Engineer: The target is a Fur family transcriptional regulator from Bacteroidia, possibly a single domain of it: MNASEILKHNGLKKSAQRIAVINILQKHIIPLSEDEIKEEMGEIYDRVTFYRTIQALCNAKIIHRIIVDKTCVEYALNTEEDAHHSHIHFYCTVCHSVTCLKNTPIKQYDLPDGYQQKECQVLIKGICPSCNSSQ

The starting design is a 68-residue minibinder: GSIYTIAEIPLANDKYLKIEFDARTRTWSLYIYDNSRPKGENLIDIARADNKKELAAFVAFFLEEYGQ

A model of the two together, with the target as the first chain:
Amino acid sequence: MNASEILKHNGLKKSAQRIAVINILQKHIIPLSEDEIKEEMGEIYDRVTFYRTIQALCNAKIIHRIIVDKTCVEYALNTEEDAHHSHIHFYCTVCHSVTCLKNTPIKQYDLPDGYQQKECQVLIKGICPSCNSSQ
Amino acid sequence: GSIYTIAEIPLANDKYLKIEFDARTRTWSLYIYDNSRPKGENLIDIARADNKKELAAFVAFFLEEYGQ
Repeated sequence: MNASEILKHNGLKKSAQRIAVINILQKHIIPLSEDEIKEEMGEIYDRVTFYRTIQALCNAKIIHRIIVDKTCVEYALNTEEDAHHSHIHFYCTVCHSVTCLKNTPIKQYDLPDGYQQKECQVLIKGICPSCNSSQ
Repeated sequence: GSIYTIAEIPLANDKYLKIEFDARTRTWSLYIYDNSRPKGENLIDIARADNKKELAAFVAFFLEEYGQ
């Protein structure tokens, strides 16, 4: 589905920044920071408009935030599989990369009586394969 | 240091807005924390403002999104 179809399917009006954010994230398979998206958006980028765009896309569940800490925030497209509300992300403490582990099985948890799971997001912090193999 | 807490504003659903000012860079950072989450995992949204106009816009934005 292209950006316009995604926006229409989710009841969102088109805008240059909404289309640009979706296109940029579709082009890249990995999560991207605001600065990485800004670099590709070029002159249409505006900080306040960018945050409005992110909120609209997040509220419509088109994208999601990955907040590692105050200094590391990245954005990723939701896939059709992500509509099942389970996301595993890995943060490398050496190179500071964030990776979506889409092929890693998500554990089911037995919740206490009265709790109902709506969403499960997992952030694992450690050392990525590239950094681990370089000693 | 150079970093000062300007405000901590309670919001709906166990959330609060924290605003910090960095005197070295003369910028503001806005954080949304969710108290229903474990400490260290409770930061759920961030914005940075380079001027008062952006700061006002982000405050309004976060109050709209998280204030109900």

Where do they meet?

Analyst: The binder's first helix lies against a target helix carrying Arg47, Val48, Tyr51, Arg52, Gln55 and Asn59. Its fourth strand and nearby residues meet the target's Arg65, Ile67 and Val73, on strands, and Lys70, in a loop. Nothing here is measured in a lab: structures and outcomes alike are computed predictions. Each mutant is compared with the baseline, the best design so far.

Engineer: What does Leu43Ile do in the binder?

Analyst: It ties with the baseline in silico. Either side chain packs from this loop against the target's Ile67 and Lys70, so the patch seems indifferent to where the branch falls. Leu43 stays.

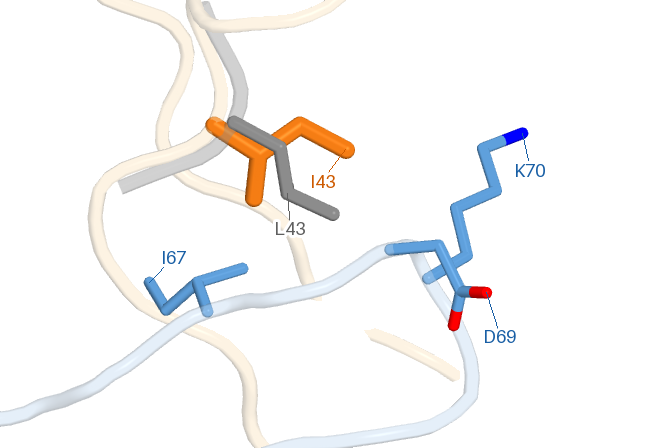
Leu43Ile beside target Ile67, Asp69 and Lys70, with the old side chain gray, the new one orange and target residues blue. Throughout, dashed lines are the polar contacts of just the one model drawn; only those that persist from model to model count as bonds in the text.

Engineer: And Asp45Asn, on the fourth strand?

Analyst: This mutant outperforms in silico and becomes the baseline. Aspartate forms a salt bridge with the target's Arg65. Asparagine gives up the charge, but packs against that arginine and hydrogen-bonds to both it and the target's Gln55. An amide can donate as well as accept hydrogen bonds, which may suit a position between these two partners.

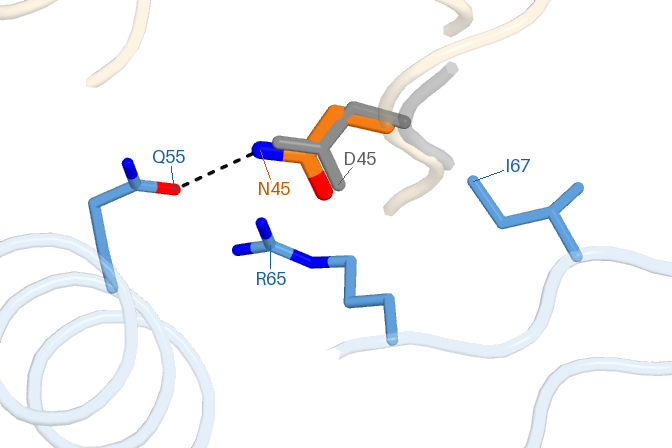
Asp45Asn with target Gln55, Arg65 and Ile67.

Engineer: What about Arg48Thr + Glu54Asp?

Analyst: The pair underperforms in silico. Binder Arg48 hydrogen-bonds to the backbone of target Lys70, whereas threonine bonds to target Arg47. On the binder's helix, Glu54 packs on target Arg47 and Val48 and forms a salt bridge with the arginine; the shorter aspartate retains only the valine contact. Binder Asp50 loses its bridge to that arginine too. Reach probably matters, though the two substitutions can't be judged separately.

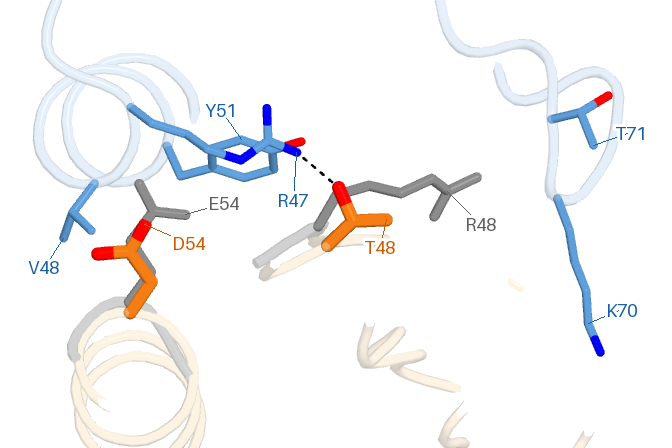
Arg48Thr + Glu54Asp with target Arg47, Val48, Tyr51 and Lys70.

Engineer: Take the same positions with Arg48Glu + Glu54Ile.

Analyst: In silico that underperforms by a wide margin, and no reliable binding arrangement emerges. Judging from the baseline, glutamate cannot donate arginine's hydrogen bond to the target's Lys70 backbone, and isoleucine cannot pair with the charge of target Arg47. Either loss could contribute.

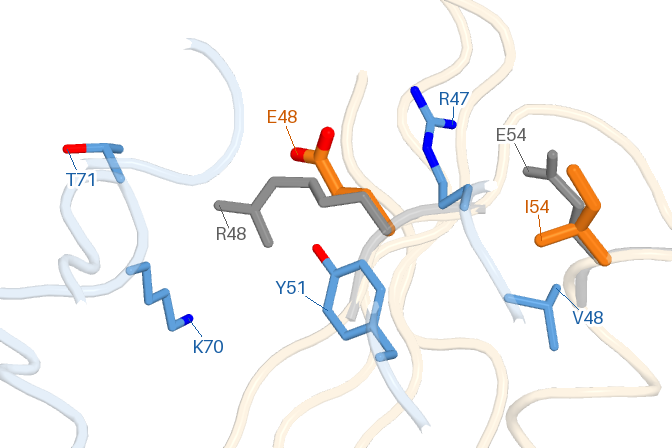
Arg48Glu + Glu54Ile laid onto the baseline's pose, near target Arg47, Val48 and Lys70.

Engineer: How does Asn45Leu fare?

Analyst: It underperforms heavily in silico. Leucine is similar in size but cannot hydrogen-bond to the target's Gln55 and Arg65, and it packs on target Thr71 and Val73 instead. Its neighbours rearrange as well: binder Ile46 leaves target Lys70 and Val73, and binder Leu43 leaves target Ile67. Despite some new contacts, the strand seems to need a polar anchor here.

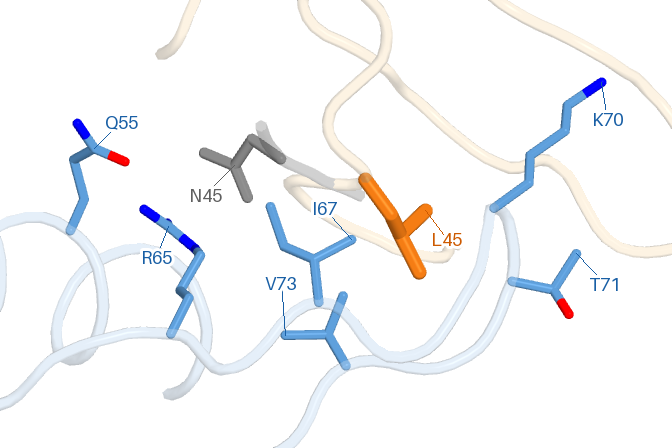
Asn45Leu with target Gln55, Arg65, Thr71 and Val73.

Engineer: Next is Tyr31Phe + Phe61Pro.

Analyst: This mutant badly underperforms in silico, and the model cannot place it with confidence. In the baseline, Tyr31 on the third strand rests on target Lys70, while Phe61 on the helix rests on target Arg52 and Gln55. Proline tends to break helices, making it the likelier cause, but the loss of the tyrosine hydroxyl isn't tested alone.

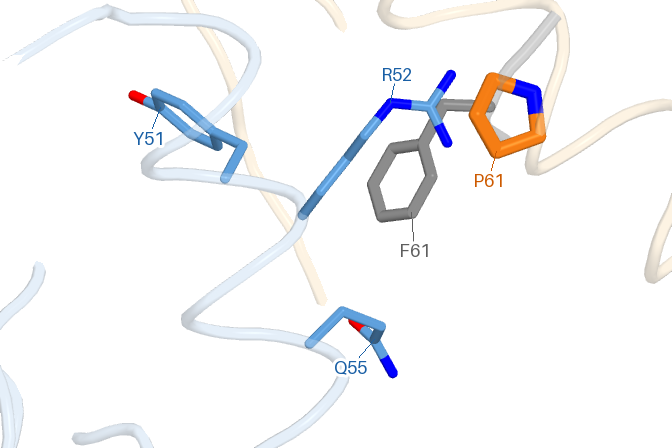
Phe61Pro laid onto the baseline's pose, facing target Tyr51, Arg52 and Gln55.

Engineer: What happens with Phe58Asp?

Analyst: It also underperforms severely in silico, with no dependable complex predicted. The binder's Phe58 lies against target Arg47, Val48 and Tyr51. Although the arginine might seem to invite an acid, aspartate would put a charge into a largely nonpolar contact, probably at a high cost in shed water.

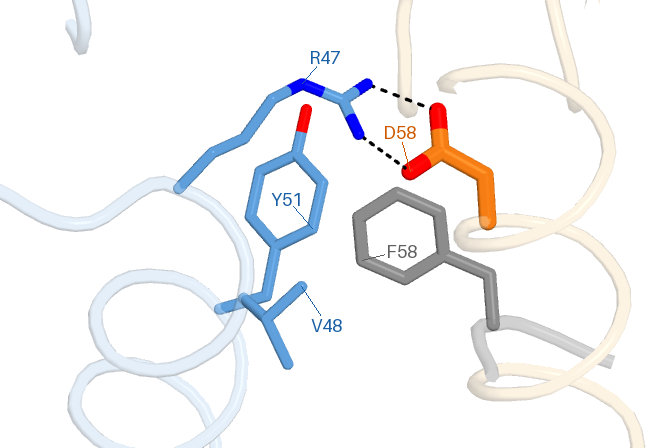
Phe58Asp with target Arg47, Val48 and Tyr51.

Engineer: And Phe61His?

Analyst: Histidine greatly underperforms the baseline in silico. It still packs on the target's Arg52 and Gln55, so the contacts don't explain the drop. One possibility is that a polar ring is a poor partner for the nonpolar stems of those side chains.

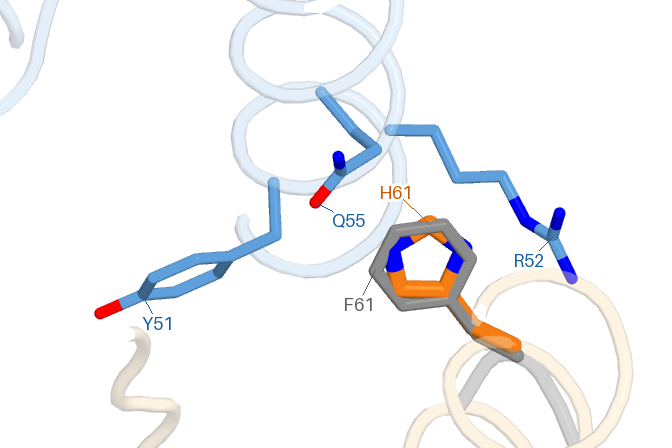
Phe61His with target Tyr51, Arg52 and Gln55.

Engineer: Back on the fourth strand, what does Ile44Leu do?

Analyst: It underperforms in silico. Both residues only graze the target's Arg65 and Ile67, and the one new interaction, from binder Arg48's backbone to target Arg47, offers no clear reason. Isoleucine's beta-branched shape generally favors strands, so the cost may lie within the binder.

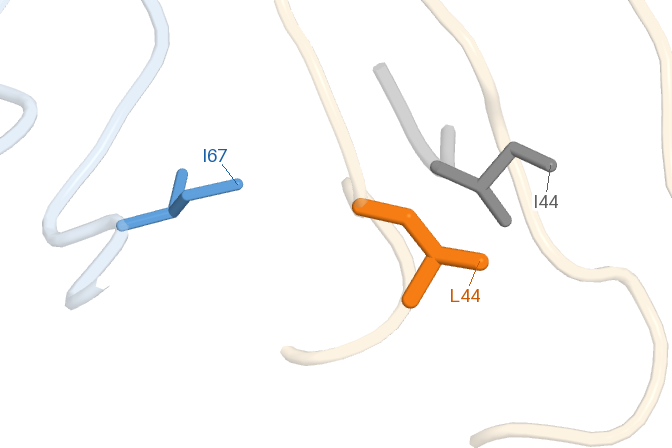
Ile44Leu beside target Ile67.

Engineer: How about Ile46Trp + Ala47Tyr?

Analyst: Together they underperform sharply in silico, leaving the binder's placement uncertain. Binder Ile46 normally fits against target Lys70 and Val73, and binder Ala47 against target Tyr51. Two large rings may crowd this strand away from the target, although one alone might be responsible.

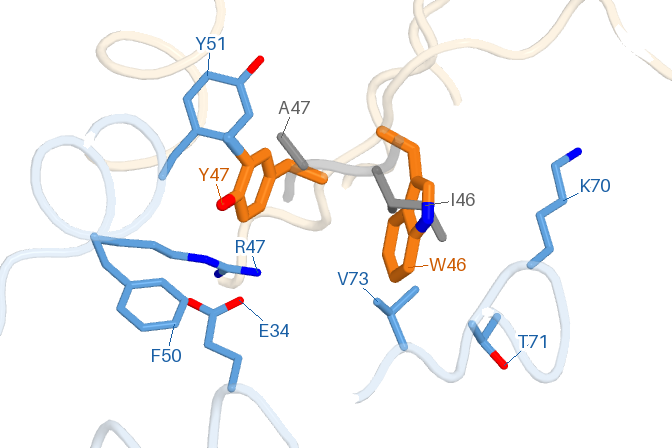
Ile46Trp + Ala47Tyr with target Tyr51, Lys70 and Val73 among the surrounding residues.

Engineer: And Ala47Gly + Glu54Met?

Analyst: Again the mutant underperforms by a long way in silico, with no trustworthy arrangement. Glycine removes the methyl group that meets target Tyr51 and makes the strand more flexible. Methionine has glutamate's reach but no charge for the salt bridge to target Arg47. Their separate effects are unknown.

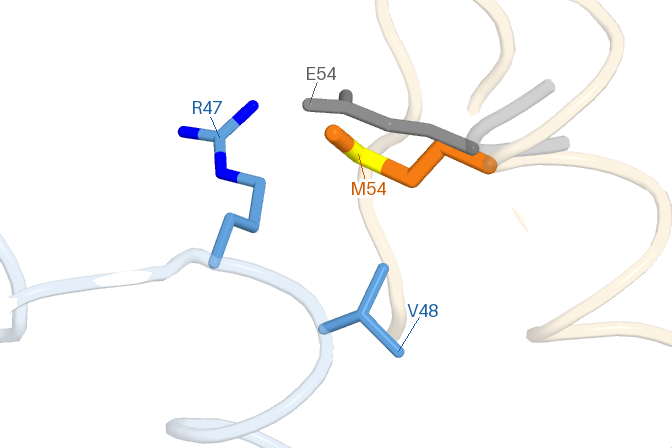
Glu54Met with target Arg47 and Val48.

Engineer: What comes of Ala47Gln + Arg48Ala?

Analyst: The result is a large underperformance in silico. Glutamine only brushes target Tyr51, where alanine packs, and the new Ala48 cannot bond to the target's Lys70 backbone as arginine does. The helix contacts shift too: binder Phe61 moves from target Gln55 to Val48, and binder Asn45 loses its bond to Gln55. This pair of strand positions may help set how the whole binder sits.

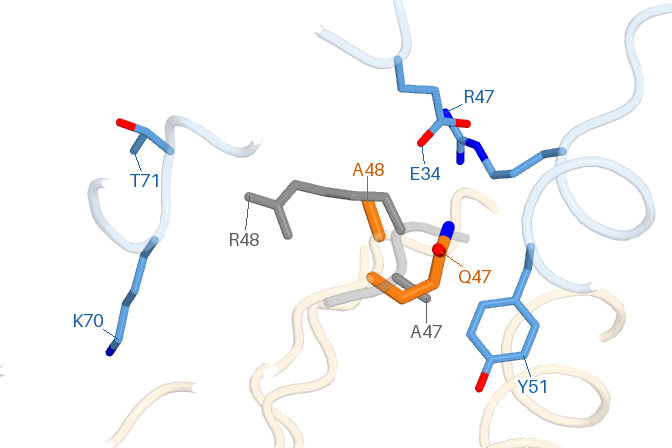
Ala47Gln + Arg48Ala with target Glu34, Arg47, Tyr51 and Lys70.

Engineer: What about Tyr31Glu + Leu43Phe?

Analyst: That combination underperforms markedly in silico. Glu31 keeps the packing on target Lys70 and adds a salt bridge, while Phe43 touches target Ile67 and Lys70 just as leucine does. However, binder Ile46 loses target Val73. The bulkier loop residue or the missing tyrosine ring may disturb the fit, and an extra charge pair doesn't compensate.

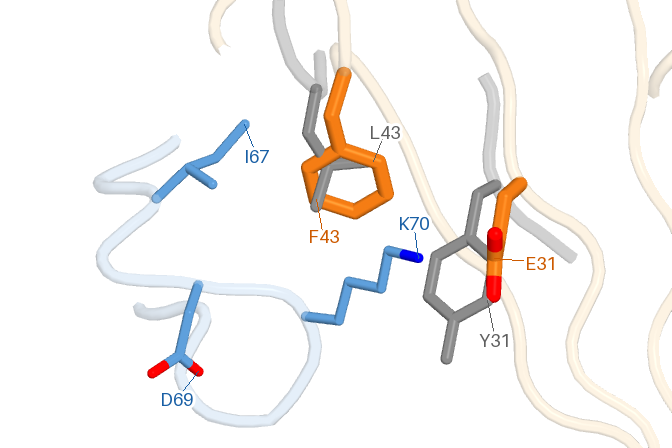
Tyr31Glu + Leu43Phe with target Ile67, Asp69 and Lys70.

Engineer: And Ala49Ile?

Analyst: In silico it underperforms substantially. Either residue makes only glancing contact with target Arg47, but with isoleucine, binder Asp50 loses its salt bridge to that arginine and binder Glu54 comes off target Val48. The added bulk at the end of the strand probably displaces these neighbours.

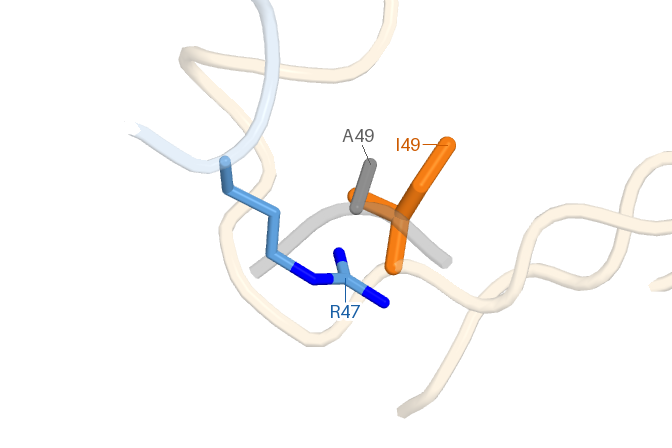
Ala49Ile beside target Arg47.

Engineer: On the helix, how does Phe58Val + Phe61Met do?

Analyst: It outperforms in silico, so both substitutions enter the baseline. Of phenylalanine's target partners, Arg47, Val48 and Tyr51, Val58 keeps only the tyrosine. Position 61 trades target Gln55 for Tyr51 while retaining Arg52, and binder Arg48 gains a backbone hydrogen bond to Tyr51. Slimmer side chains that remain nonpolar, unlike the earlier aspartate and histidine, may let the binder settle around that ring. Neither substitution can take the credit alone.

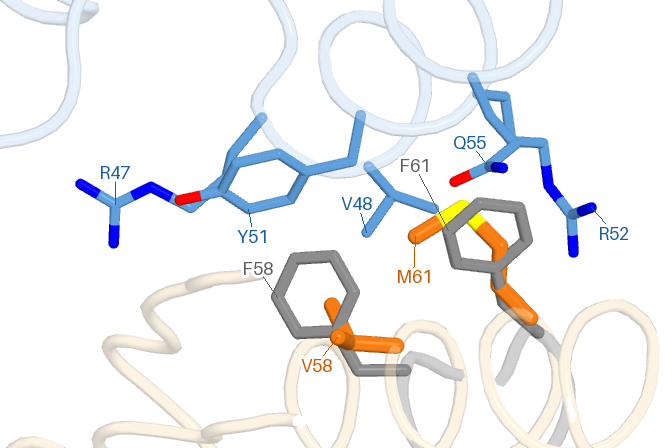
Phe58Val + Phe61Met with target Arg47, Val48, Tyr51, Arg52 and Gln55.

Engineer: What does Leu43Met + Asn45Gly do from there?

Analyst: It strongly underperforms the new baseline in silico. Methionine preserves the packing on target Ile67 and Lys70, but glycine loses asparagine's hydrogen bond and packing with target Arg65. Binder Ile44 gains a backbone bond to that arginine, while binder Ile46 loses target Lys70 and binder Glu65 loses its bond to target Gln55. This fits a need for a polar side chain at 45, though methionine may share the blame.

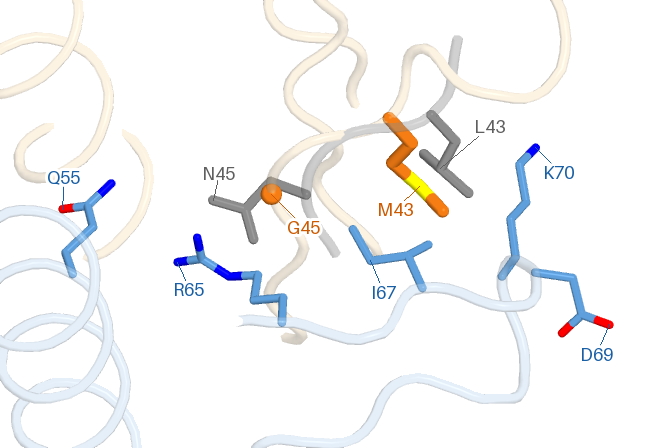
Leu43Met + Asn45Gly with target Gln55, Arg65, Ile67 and Lys70.

Engineer: And Glu64Leu + Glu65Met, near the end of the helix?

Analyst: These underperform drastically in silico, and no confident complex forms in the model. In the baseline, binder Glu64 has a salt bridge with target Arg52, and binder Glu65 hydrogen-bonds to target Gln55 and Asn59. Nonpolar replacements cannot reproduce those interactions, which suggests this end of the site wants polar partners.

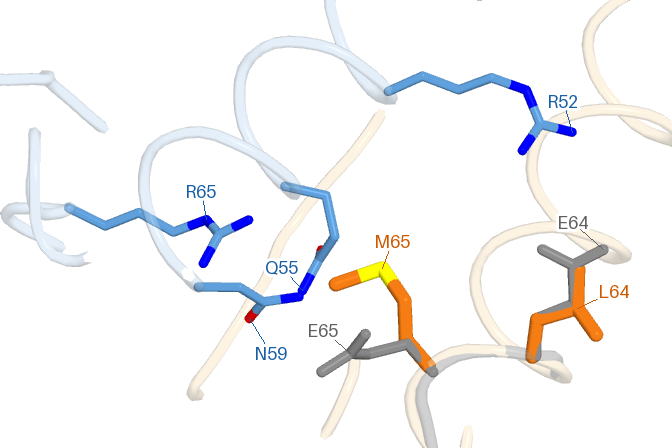
Glu64Leu + Glu65Met laid onto the baseline's pose, near target Arg52, Gln55 and Asn59.

Engineer: What about Lys18Ser + Ala57Gly?

Analyst: This mutant outperforms in silico and takes over as the baseline. The contacts don't show why. Position 18, on the second strand, has no consistent target partner before or after, and Gly57 only skims target Val48 and Arg52, whereas alanine packs on the valine. Removing a positive charge that sits near target Lys70 in some earlier models might help, as might extra room between the helices.

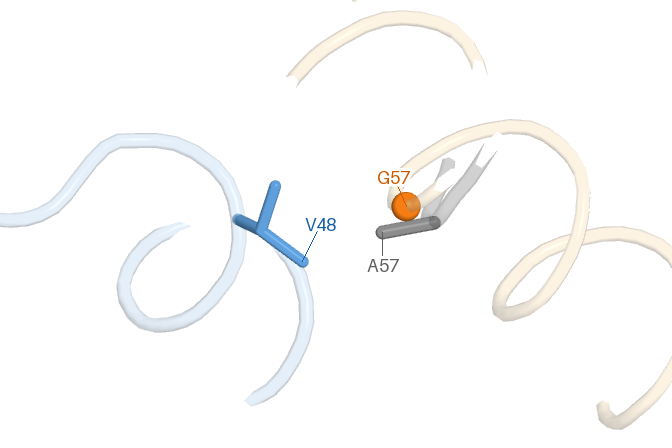
Ala57Gly beside target Val48.

Engineer: And Gly57Ser + Glu65Tyr?

Analyst: The pair underperforms in silico. Serine restores packing on target Val48. Tyrosine still lies against target Gln55, but loses glutamate's hydrogen bonds to it and to target Asn59. Those lost bonds are a plausible cause, though serine's part can't be separated.

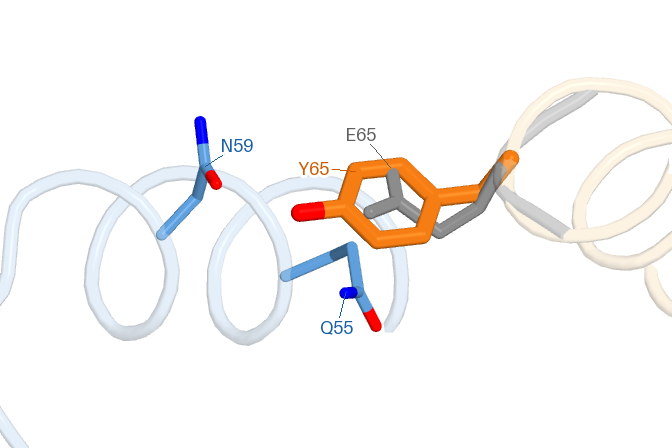
Glu65Tyr with target Gln55 and Asn59.

Engineer: Which design comes out best overall?

Analyst: The one carrying Lys18Ser + Asp45Asn + Ala57Gly + Phe58Val + Phe61Met. It far outperforms the starting design in silico, and its interface is predicted with confidence.

Its sequence is: GSIYTIAEIPLANDKYLSIEFDARTRTWSLYIYDNSRPKGENLINIARADNKKELAGVVAMFLEEYGQ

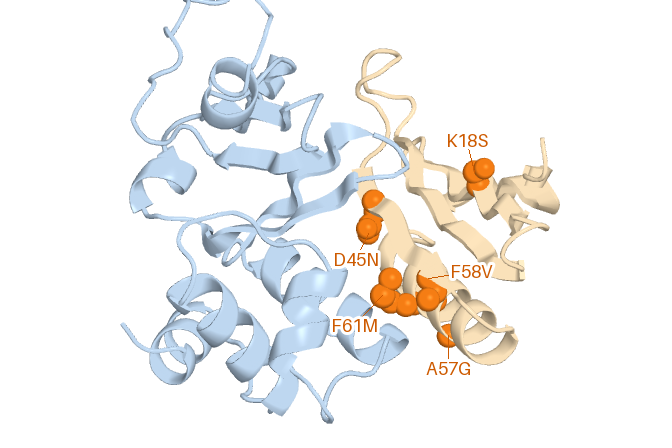
The final complex, with the target pale blue, the binder pale orange and the side chains that differ from the start as orange spheres.

Engineer: So what does this target want from a binder?

Analyst: The predictions favor a compact nonpolar centre with polar anchors around it. The target's Tyr51 is the hub, met by binder Ala47, Val58 and Met61 and by the backbone of binder Arg48. The target's Lys70 is enclosed by binder Tyr31, Leu43 and Ile46, with a salt bridge from Glu20 and a bond to its backbone from Arg48. Isoleucine serves equally well at 43.

Among the anchors, the best design has an amide at 45 for target Gln55 and Arg65. It uses acidic side chains at 50 and 54 for target Arg47, at 64 for target Arg52, and at 65 for target Gln55 and Asn59. It also has serine at 18 and glycine at 57, for reasons that remain unclear.

The predictions disfavor leucine at 44 or 45, added bulk at 49, a charge at 58 and a polar ring at 61. On evidence from paired substitutions only, they also argue against large rings at 46 and 47, proline in the helix, and replacing Arg48 or the glutamates at 54, 64 and 65. Throughout, they favor keeping the strand and helix seated together, since a new contact often fails to make up for disturbing its neighbours.